# Fitting a minibinder to a surface of YjhB

How does a small protein hold on to a surface where oily side chains, charged groups and exposed backbone lie side by side? Covering hydrocarbon releases water, but every buried polar group needs a partner to replace the water it loses. That was the problem posed by this site on YjhB, a NUDIX-family ADP-ribose pyrophosphatase from Actinomycetes.

The target sequence was: MPTPDFIRRLRAHIGQDLLWLIGVTAVVVDAERRVLLHRRADDGAWSTPGGIVEPGEQPAAALVREVEEETGVLVVCERIGGVSSEEPFTYANGDRVQFMDIAFRCRPVGGEARVDGDESLDVGWFPLDGLPPLSGTVLRRIRCAFAEGAAWFAAPDADPAPRAVPEAAPAPAPPVARPGGSGG

The starting minibinder, 67 residues long, was: MTEEELEEIMKTEEFQKYFDAIIKYYEETGSKEEAYDYAEILIDDSDPEERLAVEAALKKLRELVKQ

Co-folded model of the target and the binder:
Amino acid sequence: MPTPDFIRRLRAHIGQDLLWLIGVTAVVVDAERRVLLHRRADDGAWSTPGGIVEPGEQPAAALVREVEEETGVLVVCERIGGVSSEEPFTYANGDRVQFMDIAFRCRPVGGEARVDGDESLDVGWFPLDGLPPLSGTVLRRIRCAFAEGAAWFAAPDADPAPRAVPEAAPAPAPPVARPGGSGG
Amino acid sequence: MTEEELEEIMKTEEFQKYFDAIIKYYEETGSKEEAYDYAEILIDDSDPEERLAVEAALKKLRELVKQ
């Protein structure tokens, strides 16, 4: 998924300064209790699908859109599993971001899991007893989505969660041209 | 759970399945905390029939990693 237009416009004004963004993440659970994961192109890690909420978009709408774009699966949101902030992250191009993440429990209602070719290297359904290595943040999202009751939230004094992949990882930026002369 | 109960559960196919999954996860991540979290997911989602096996698998992992 290419960088959303609104981010490109902001970057034209702020450069690489920290952007605080709203991310949405889906824990999609099918009737056999398998979890939908995608393998990120930028670091080869498995994660839950998701993306960035765009201006004017409700979080659940963004989630449904992003899951379909990344995996081909059509979902409905059943509830919010949890809300947390993630620690700041710097992309390879130097752009800095920090996400507030809203994780949803979702159910598939159509479509077929398939690789999108750009942001995902692989997509698959994983039984819980065969999950690939996942970050602690992704594991927490999954656990919270399986818990019953109110959405989880981090305690007020908790540090931001360990870095997770942005739900819609931007394409790597072109290398920044170096200044021409050597100036010591 | 008594030591005798643990030893009997450790002979079951259910225990071996869950222990293999949890230990593989620990070995692949190098993180006992993430492996504990993973095991808790398995416990939370287990049927009552299998829950003791998964709990035993987590207990055994804790013994192996000494924290």

All the structures and binding effects here were estimated by computation, and it would take experiments to confirm them.

On the target, a loop ran from Leu128 to Ser135 and led into a helix carrying Leu139, Arg143 and Phe146, while a nearby strand supplied Arg33. Apart from that arginine, every target residue we will meet is numbered above 100. The binder faced the site with its second and third helices. Each variant was made from the best design so far, the parent, and compared with it.

## The target's loop and the helix beside it

The first variant, p.Tyr25Ser, was inferior by the score. In the parent, Tyr25 reached from helix 2 to lie against the target's Pro133 and Leu139 and hydrogen-bond to the backbone of Leu134. With serine, no reliable binding pose emerged. Serine kept a hydroxyl, but probably lacked both the reach and the broad face of the ring.

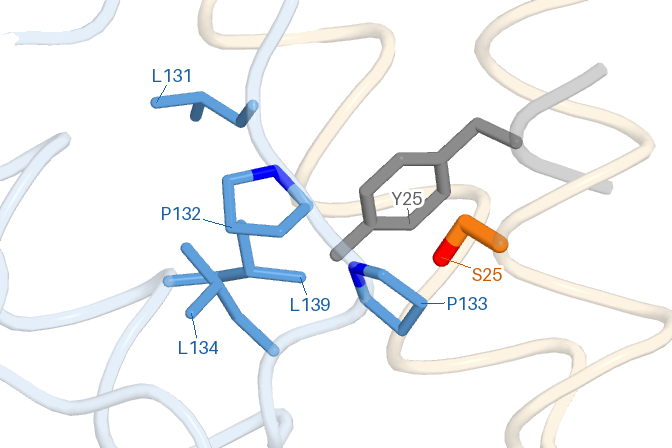
The p.Tyr25Ser edit, with the old side chain in gray, the new one in orange, and target residues including Pro133, Leu134 and Leu139 in blue. Dashes in these pictures mark polar contacts in a single prediction; a bond that most other predictions lack is treated as absent in the text.

The calculation strongly disfavored p.Glu34Gly/p.Leu42Lys. Both positions lay on helix 3. Glu34 had touched Ser135, Gly136 and Leu139 and hydrogen-bonded to the Gly136 backbone, while Leu42 had rested on Leu128 and Asp129. The variant could not be placed with confidence. Glycine may have loosened the helix, or lysine may have been a poor neighbor for Leu128, but the two effects could not be separated.

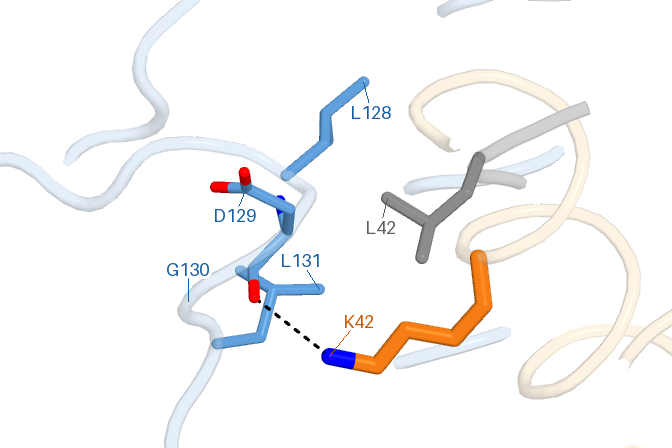
The p.Leu42Lys edit beside the target's Leu128, Asp129, Gly130 and Leu131.

Next, p.Lys17Ala/p.Asp44Asn was expected to reduce affinity. Lys17 on helix 2 had only grazed Asp129, whereas Asp44 on helix 3 had formed a salt bridge with Arg143. Removing that charge pair was a plausible cause, although two edits and an uncertain pose left the question open.

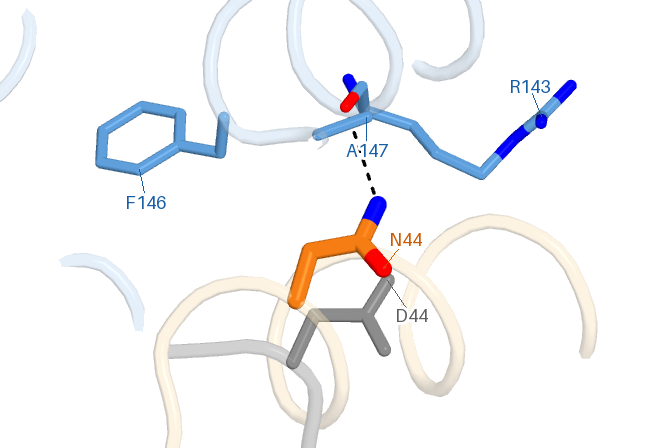
The p.Asp44Asn edit near the target's Arg143, Phe146 and Ala147.

With p.Glu34Arg/p.Tyr38Glu, the design was far inferior by the score, and no convincing complex was found. Tyr38 on helix 3 had hydrogen-bonded to the backbone of Leu128 and Asp129 and leaned on Asp129 and Leu131. Glutamate there would have brought a negative charge toward Asp129. Arginine at 34, meanwhile, could hardly have replaced glutamate as an acceptor for the Gly136 backbone. Either edit might have been responsible.

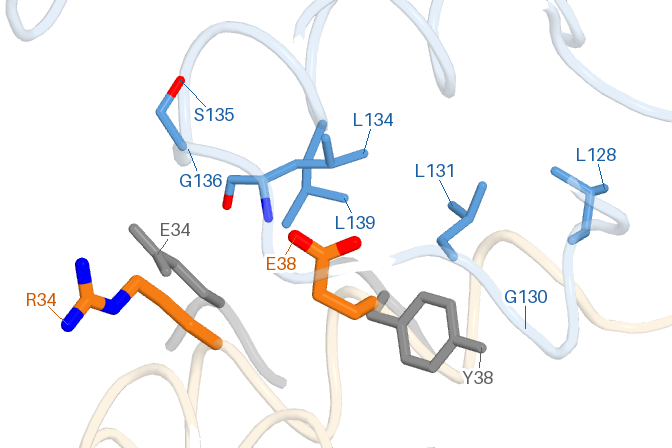
The p.Glu34Arg/p.Tyr38Glu variant laid onto the parent's pose, with target residues including Leu128, Leu131, Gly136 and Leu139.

The pair p.Glu34Asn/p.Asp44Leu was expected to enhance affinity greatly, and this variant became the parent. Asn34 stayed against Leu139 and hydrogen-bonded to the backbone of Leu134 instead of Gly136. Leu44 gave up the salt bridge and nestled against Arg143, Phe146 and Ala147. Elsewhere, the binder's Glu40 lost its own bridge to Arg143, Tyr25 gained contact with Leu131 and a hydrogen bond to the Pro132 backbone, and Tyr26 met Val176.

Why might losing salt bridges have been affordable? Exposed ion pairs compete with water, and an arginine stem beside phenylalanine and alanine offers a largely nonpolar surface. Leucine plausibly suited that patch, but neither edit was tested alone.

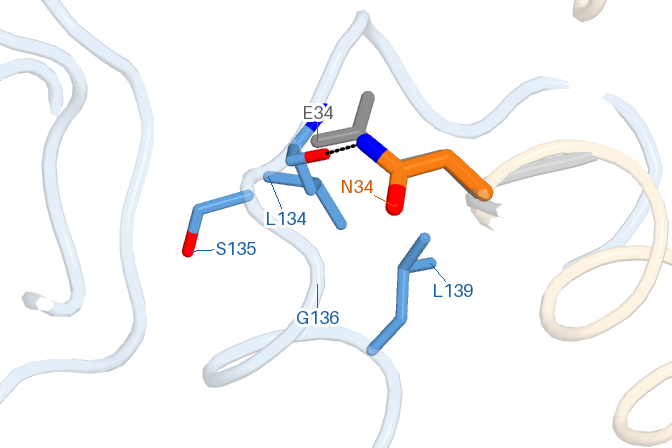
The p.Glu34Asn edit near the target's Leu134, Gly136 and Leu139, with the old binder laid onto the new pose.

## The side facing the target's tail

The variant p.Ile23Val/p.Tyr26His was about level with the parent by the score and was not kept. On helix 2, Ile23 had touched Val176 and Arg178 in the target's C-terminal tail, and Tyr26 had touched Ala173 and Val176. Neither replacement held a persistent contact. Other binder contacts with Pro179 also disappeared, while Asp37 gained a salt bridge to Arg143. Tails rich in proline and alanine are often mobile, so this one may have offered little to lose.

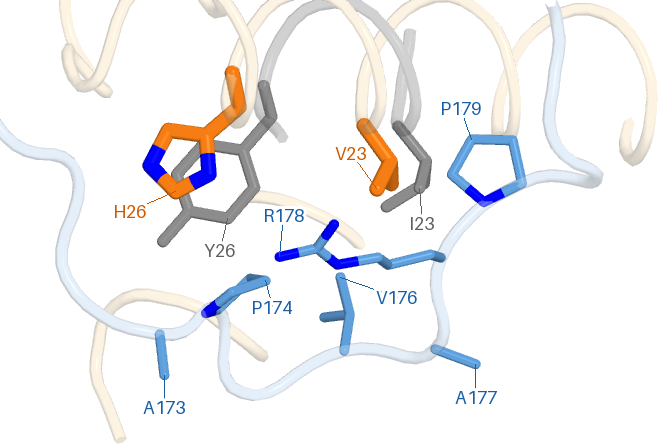
The p.Ile23Val/p.Tyr26His edits beside target residues including Ala173, Val176 and Arg178.

For p.Phe19Trp, the calculation showed no real preference, and the parent stayed. Phe19 on helix 2 had rested against Pro179, but the larger ring found no lasting partner. The pose shifted, the binder's Met10 and Phe15 left Pro179, and its Asp20 lost a salt bridge to Arg178, all at little apparent cost.

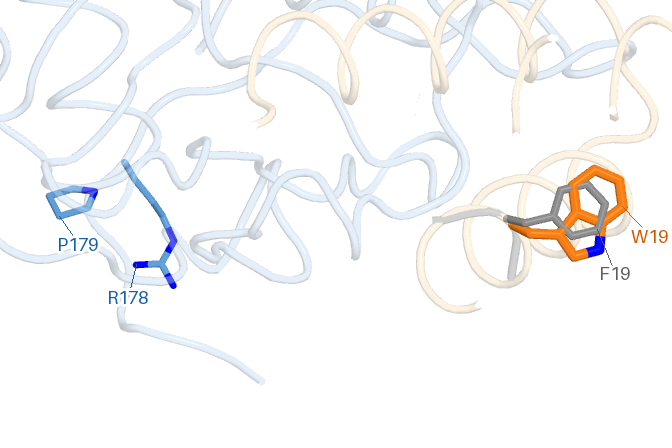
The p.Phe19Trp edit with the target's Arg178 and Pro179.

Then p.Gln16Arg/p.Leu64Phe was expected to leave affinity about unchanged, and it was set aside. Position 16 on helix 2 had no stable target contact before or after, and position 64 on helix 4 lost a faint touch on Ala177 and Pro179. Again the pose moved and other Pro179 contacts vanished, suggesting that the tail contributed little.

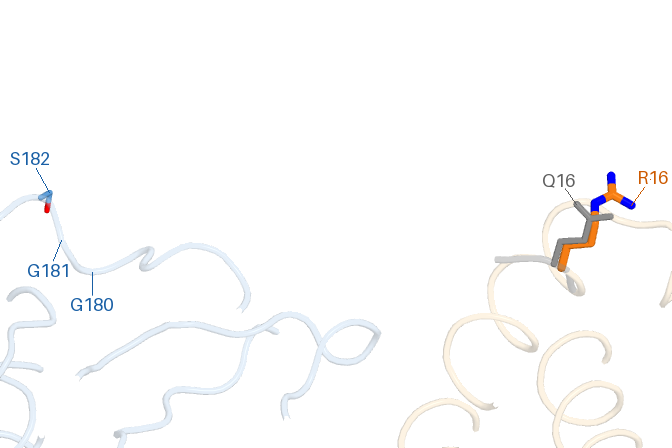
The p.Gln16Arg edit with the target's Gly180, Gly181 and Ser182.

## Around Leu128 and out to the edges

The variant p.Tyr38Arg/p.Leu42Ile was heavily disfavored by the calculation. Tyr38 and Leu42 had together covered Leu128, Asp129 and Leu131, and their replacements gave no trustworthy pose. You might have expected arginine to pair with Asp129, but its charge would also have approached two leucines. Isoleucine, branched close to the backbone, might separately have altered the fit of the helix.

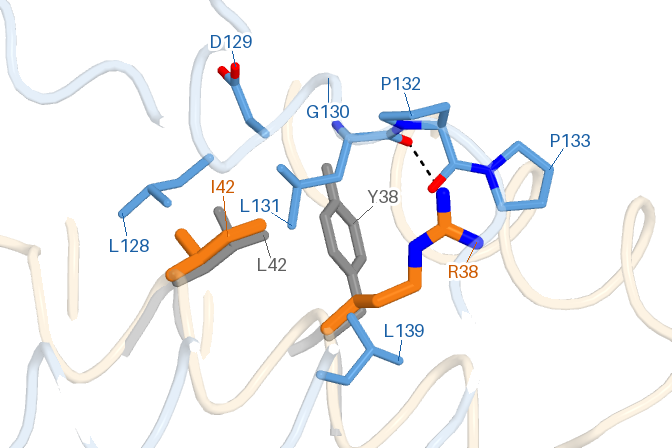
The p.Tyr38Arg/p.Leu42Ile edits with the target's Leu128 through Pro133 and Leu139.

By the score, p.Gln16Asn/p.Asp45Glu was inferior. Asp45 on helix 3 had formed a salt bridge with the target's Arg33 while touching Leu128 and Phe146. Glu45 kept the bridge and Leu128 and lay against Arg33, but lost Phe146. Asn16 now touched Ser182, Asp37 paired with Arg143, and Leu64 met Val176, so added contacts were no guarantee of improvement. The longer acid may have fitted less neatly, though its effect was not isolated.

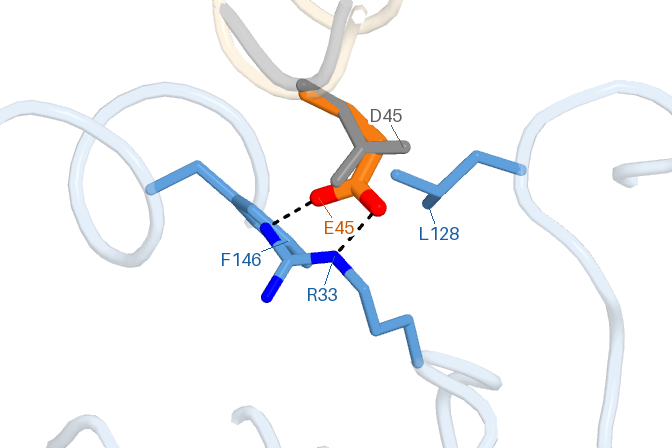
The p.Asp45Glu edit among the target's Arg33, Leu128 and Phe146.

The single edit p.Lys24Leu was neither favored nor disfavored to any clear degree, and was not carried forward. Neither side chain at this helix 2 position engaged the target consistently, which probably explained the indifference.

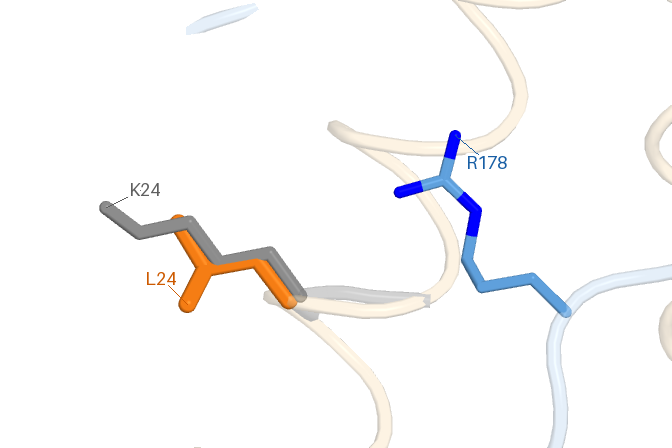
The p.Lys24Leu edit with the target's Arg178.

## Along the binder's third helix

The calculation favored p.Asp37Met, and this variant became the parent. Asp37 had touched only Leu139, whereas methionine extended across Leu139, Arg140 and Arg143. A flexible nonpolar chain plausibly suited the leucine and the two arginine stems. Glu40 regained its salt bridge to Arg143, although Asn34 lost its hydrogen bond to Leu134, and the binder's Tyr26 and Glu27 lost contacts with the tail.

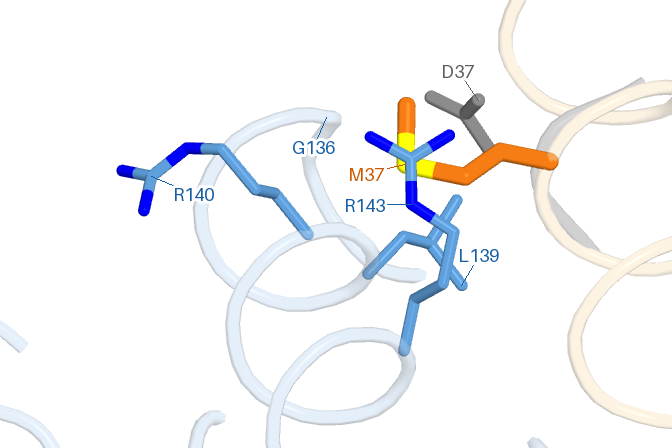
The p.Asp37Met edit beside the target's Gly136, Leu139, Arg140 and Arg143.

Next, p.Leu44Trp was expected to reduce affinity sharply. Leu44 lay against Phe146 and Ala147 in this parent. Tryptophan kept both and added Glu148, while Glu40 settled against Arg143. The contacts did not explain the drop, though the ring may have been too bulky to sit comfortably.

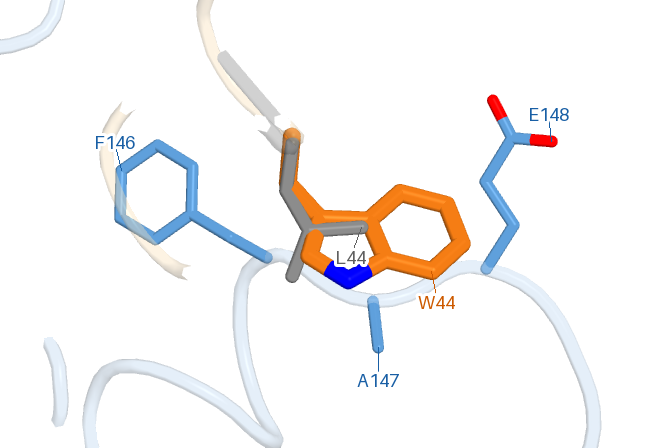
The p.Leu44Trp edit near the target's Phe146, Ala147 and Glu148, with the old binder laid onto the new pose.

With p.Leu42Met, the design was roughly equal by the score, so leucine remained. Methionine only brushed Leu128 and Asp129, where leucine had sat more firmly. The position apparently tolerated a looser fit from another nonpolar side chain.

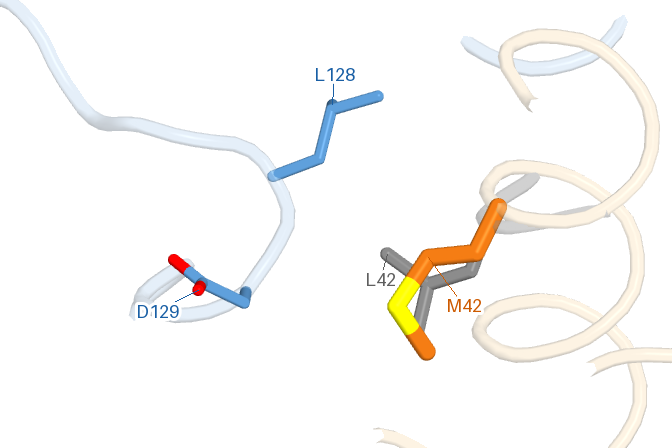
The p.Leu42Met edit beside the target's Leu128 and Asp129.

The edit p.Leu44Arg was strongly disfavored by the calculation. In a shifted pose, arginine kept leucine's contacts with Phe146 and Ala147, lay against Arg143 and hydrogen-bonded to its backbone. It also brought two positive charges close together, and that repulsion probably outweighed the new bond.

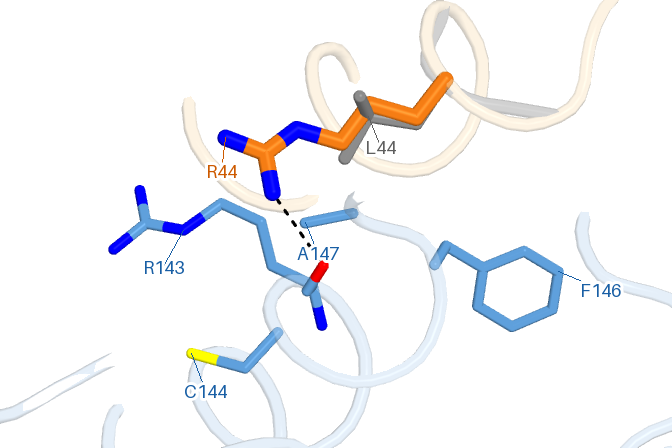
The p.Leu44Arg edit near the target's Arg143, Phe146 and Ala147, with the old binder laid onto the new pose.

## Facing the target's Asp129 and Arg33

The variant p.Lys17Tyr/p.Tyr38Leu was superior by the score and became the parent. Where Lys17 had scarcely reached Asp129, Tyr17 lay against it and formed a hydrogen bond. Leu38 surrendered tyrosine's backbone hydrogen bonds and made only light contact with Leu128 and Leu131. The pose shifted, Tyr25 gained packing against Pro132, and Asn34 recovered its bond to the Leu134 backbone.

Earlier variants had put charges at position 38, so perhaps it needed an uncharged residue more than tyrosine itself. Alternatively, Tyr17 may have compensated for a real loss there.

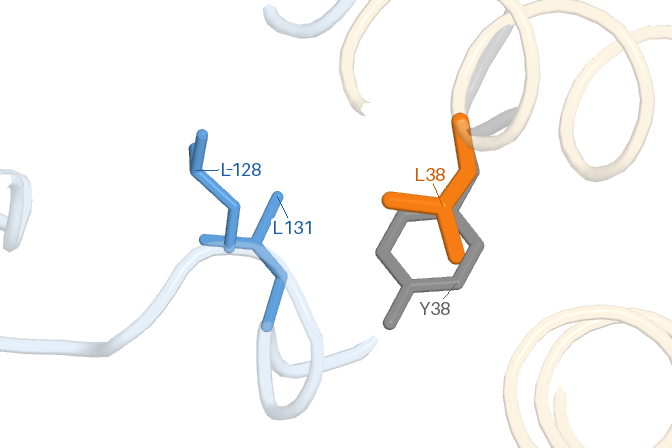
The p.Tyr38Leu edit near the target's Leu128 and Leu131, with the old binder laid onto the new pose.

The pair p.Leu44Met/p.Asp45Asn was expected to reduce affinity. Met44 touched Arg143, Phe146 and Ala147, just as leucine had. Asn45 stayed against Leu128 and Phe146 but exchanged the salt bridge to the target's Arg33 for a hydrogen bond, and the binder's Ile41 lost contact with Leu139. Losing the charge pair was a reasonable explanation, though methionine could also have contributed.

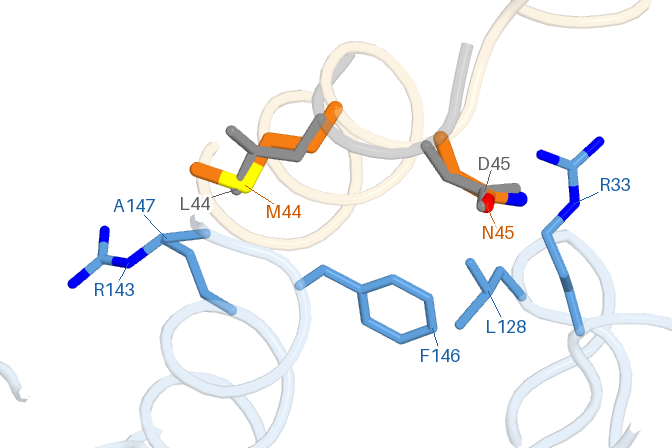
The p.Leu44Met/p.Asp45Asn edits among the target's Arg33, Leu128, Arg143, Phe146 and Ala147.

## The interface as a whole

The best design carried p.Lys17Tyr/p.Glu34Asn/p.Asp37Met/p.Tyr38Leu/p.Asp44Leu. It was far superior to the start by the score, and its interface was predicted with confidence.

Its sequence was: MTEEELEEIMKTEEFQYYFDAIIKYYEETGSKENAYMLAEILILDSDPEERLAVEAALKKLRELVKQ

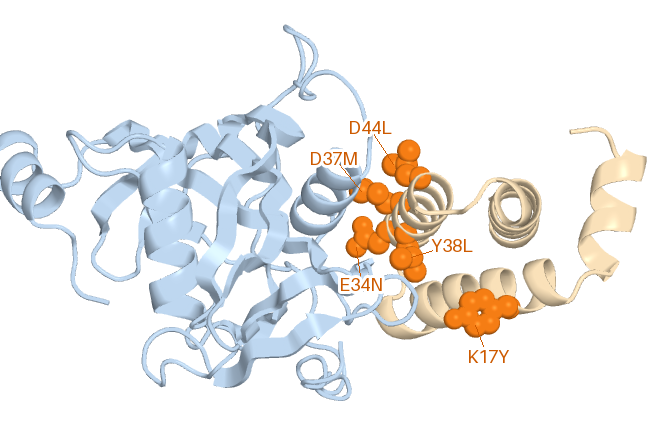
The final complex, with the target in pale blue, the binder in pale orange, and side chains that differ from the start as orange spheres.

So what did this target want from a binder? The predictions favored a nonpolar face on helix 3, with Met37 across Leu139 and the neighboring arginines, leucine or methionine at 42 beside Leu128, and Leu44 against Arg143, Phe146 and Ala147. Ile41 sat among them, touching Leu128, Leu139, Ile142 and Arg143, although it was never varied.

Around that face, the favored designs supplied well-placed polar partners: Tyr25 and Asn34 for the loop backbone, Tyr17 for Asp129 with leucine at 38, Glu40 for Arg143, and Asp45 for the target's Arg33. Glu40 went untested, and the preferences at 17, 34, 38 and 45 came only from paired edits.

The calculations argued against shrinking Tyr25 to serine and against tryptophan or arginine at 44. With less certainty, they also argued against glycine or arginine at 34, a charge at 38, lysine at 42, and lengthening or neutralizing Asp45. Contacts with the target's tail came and went with little apparent effect, so the predictions favored concentrating on the loop and its adjoining helix.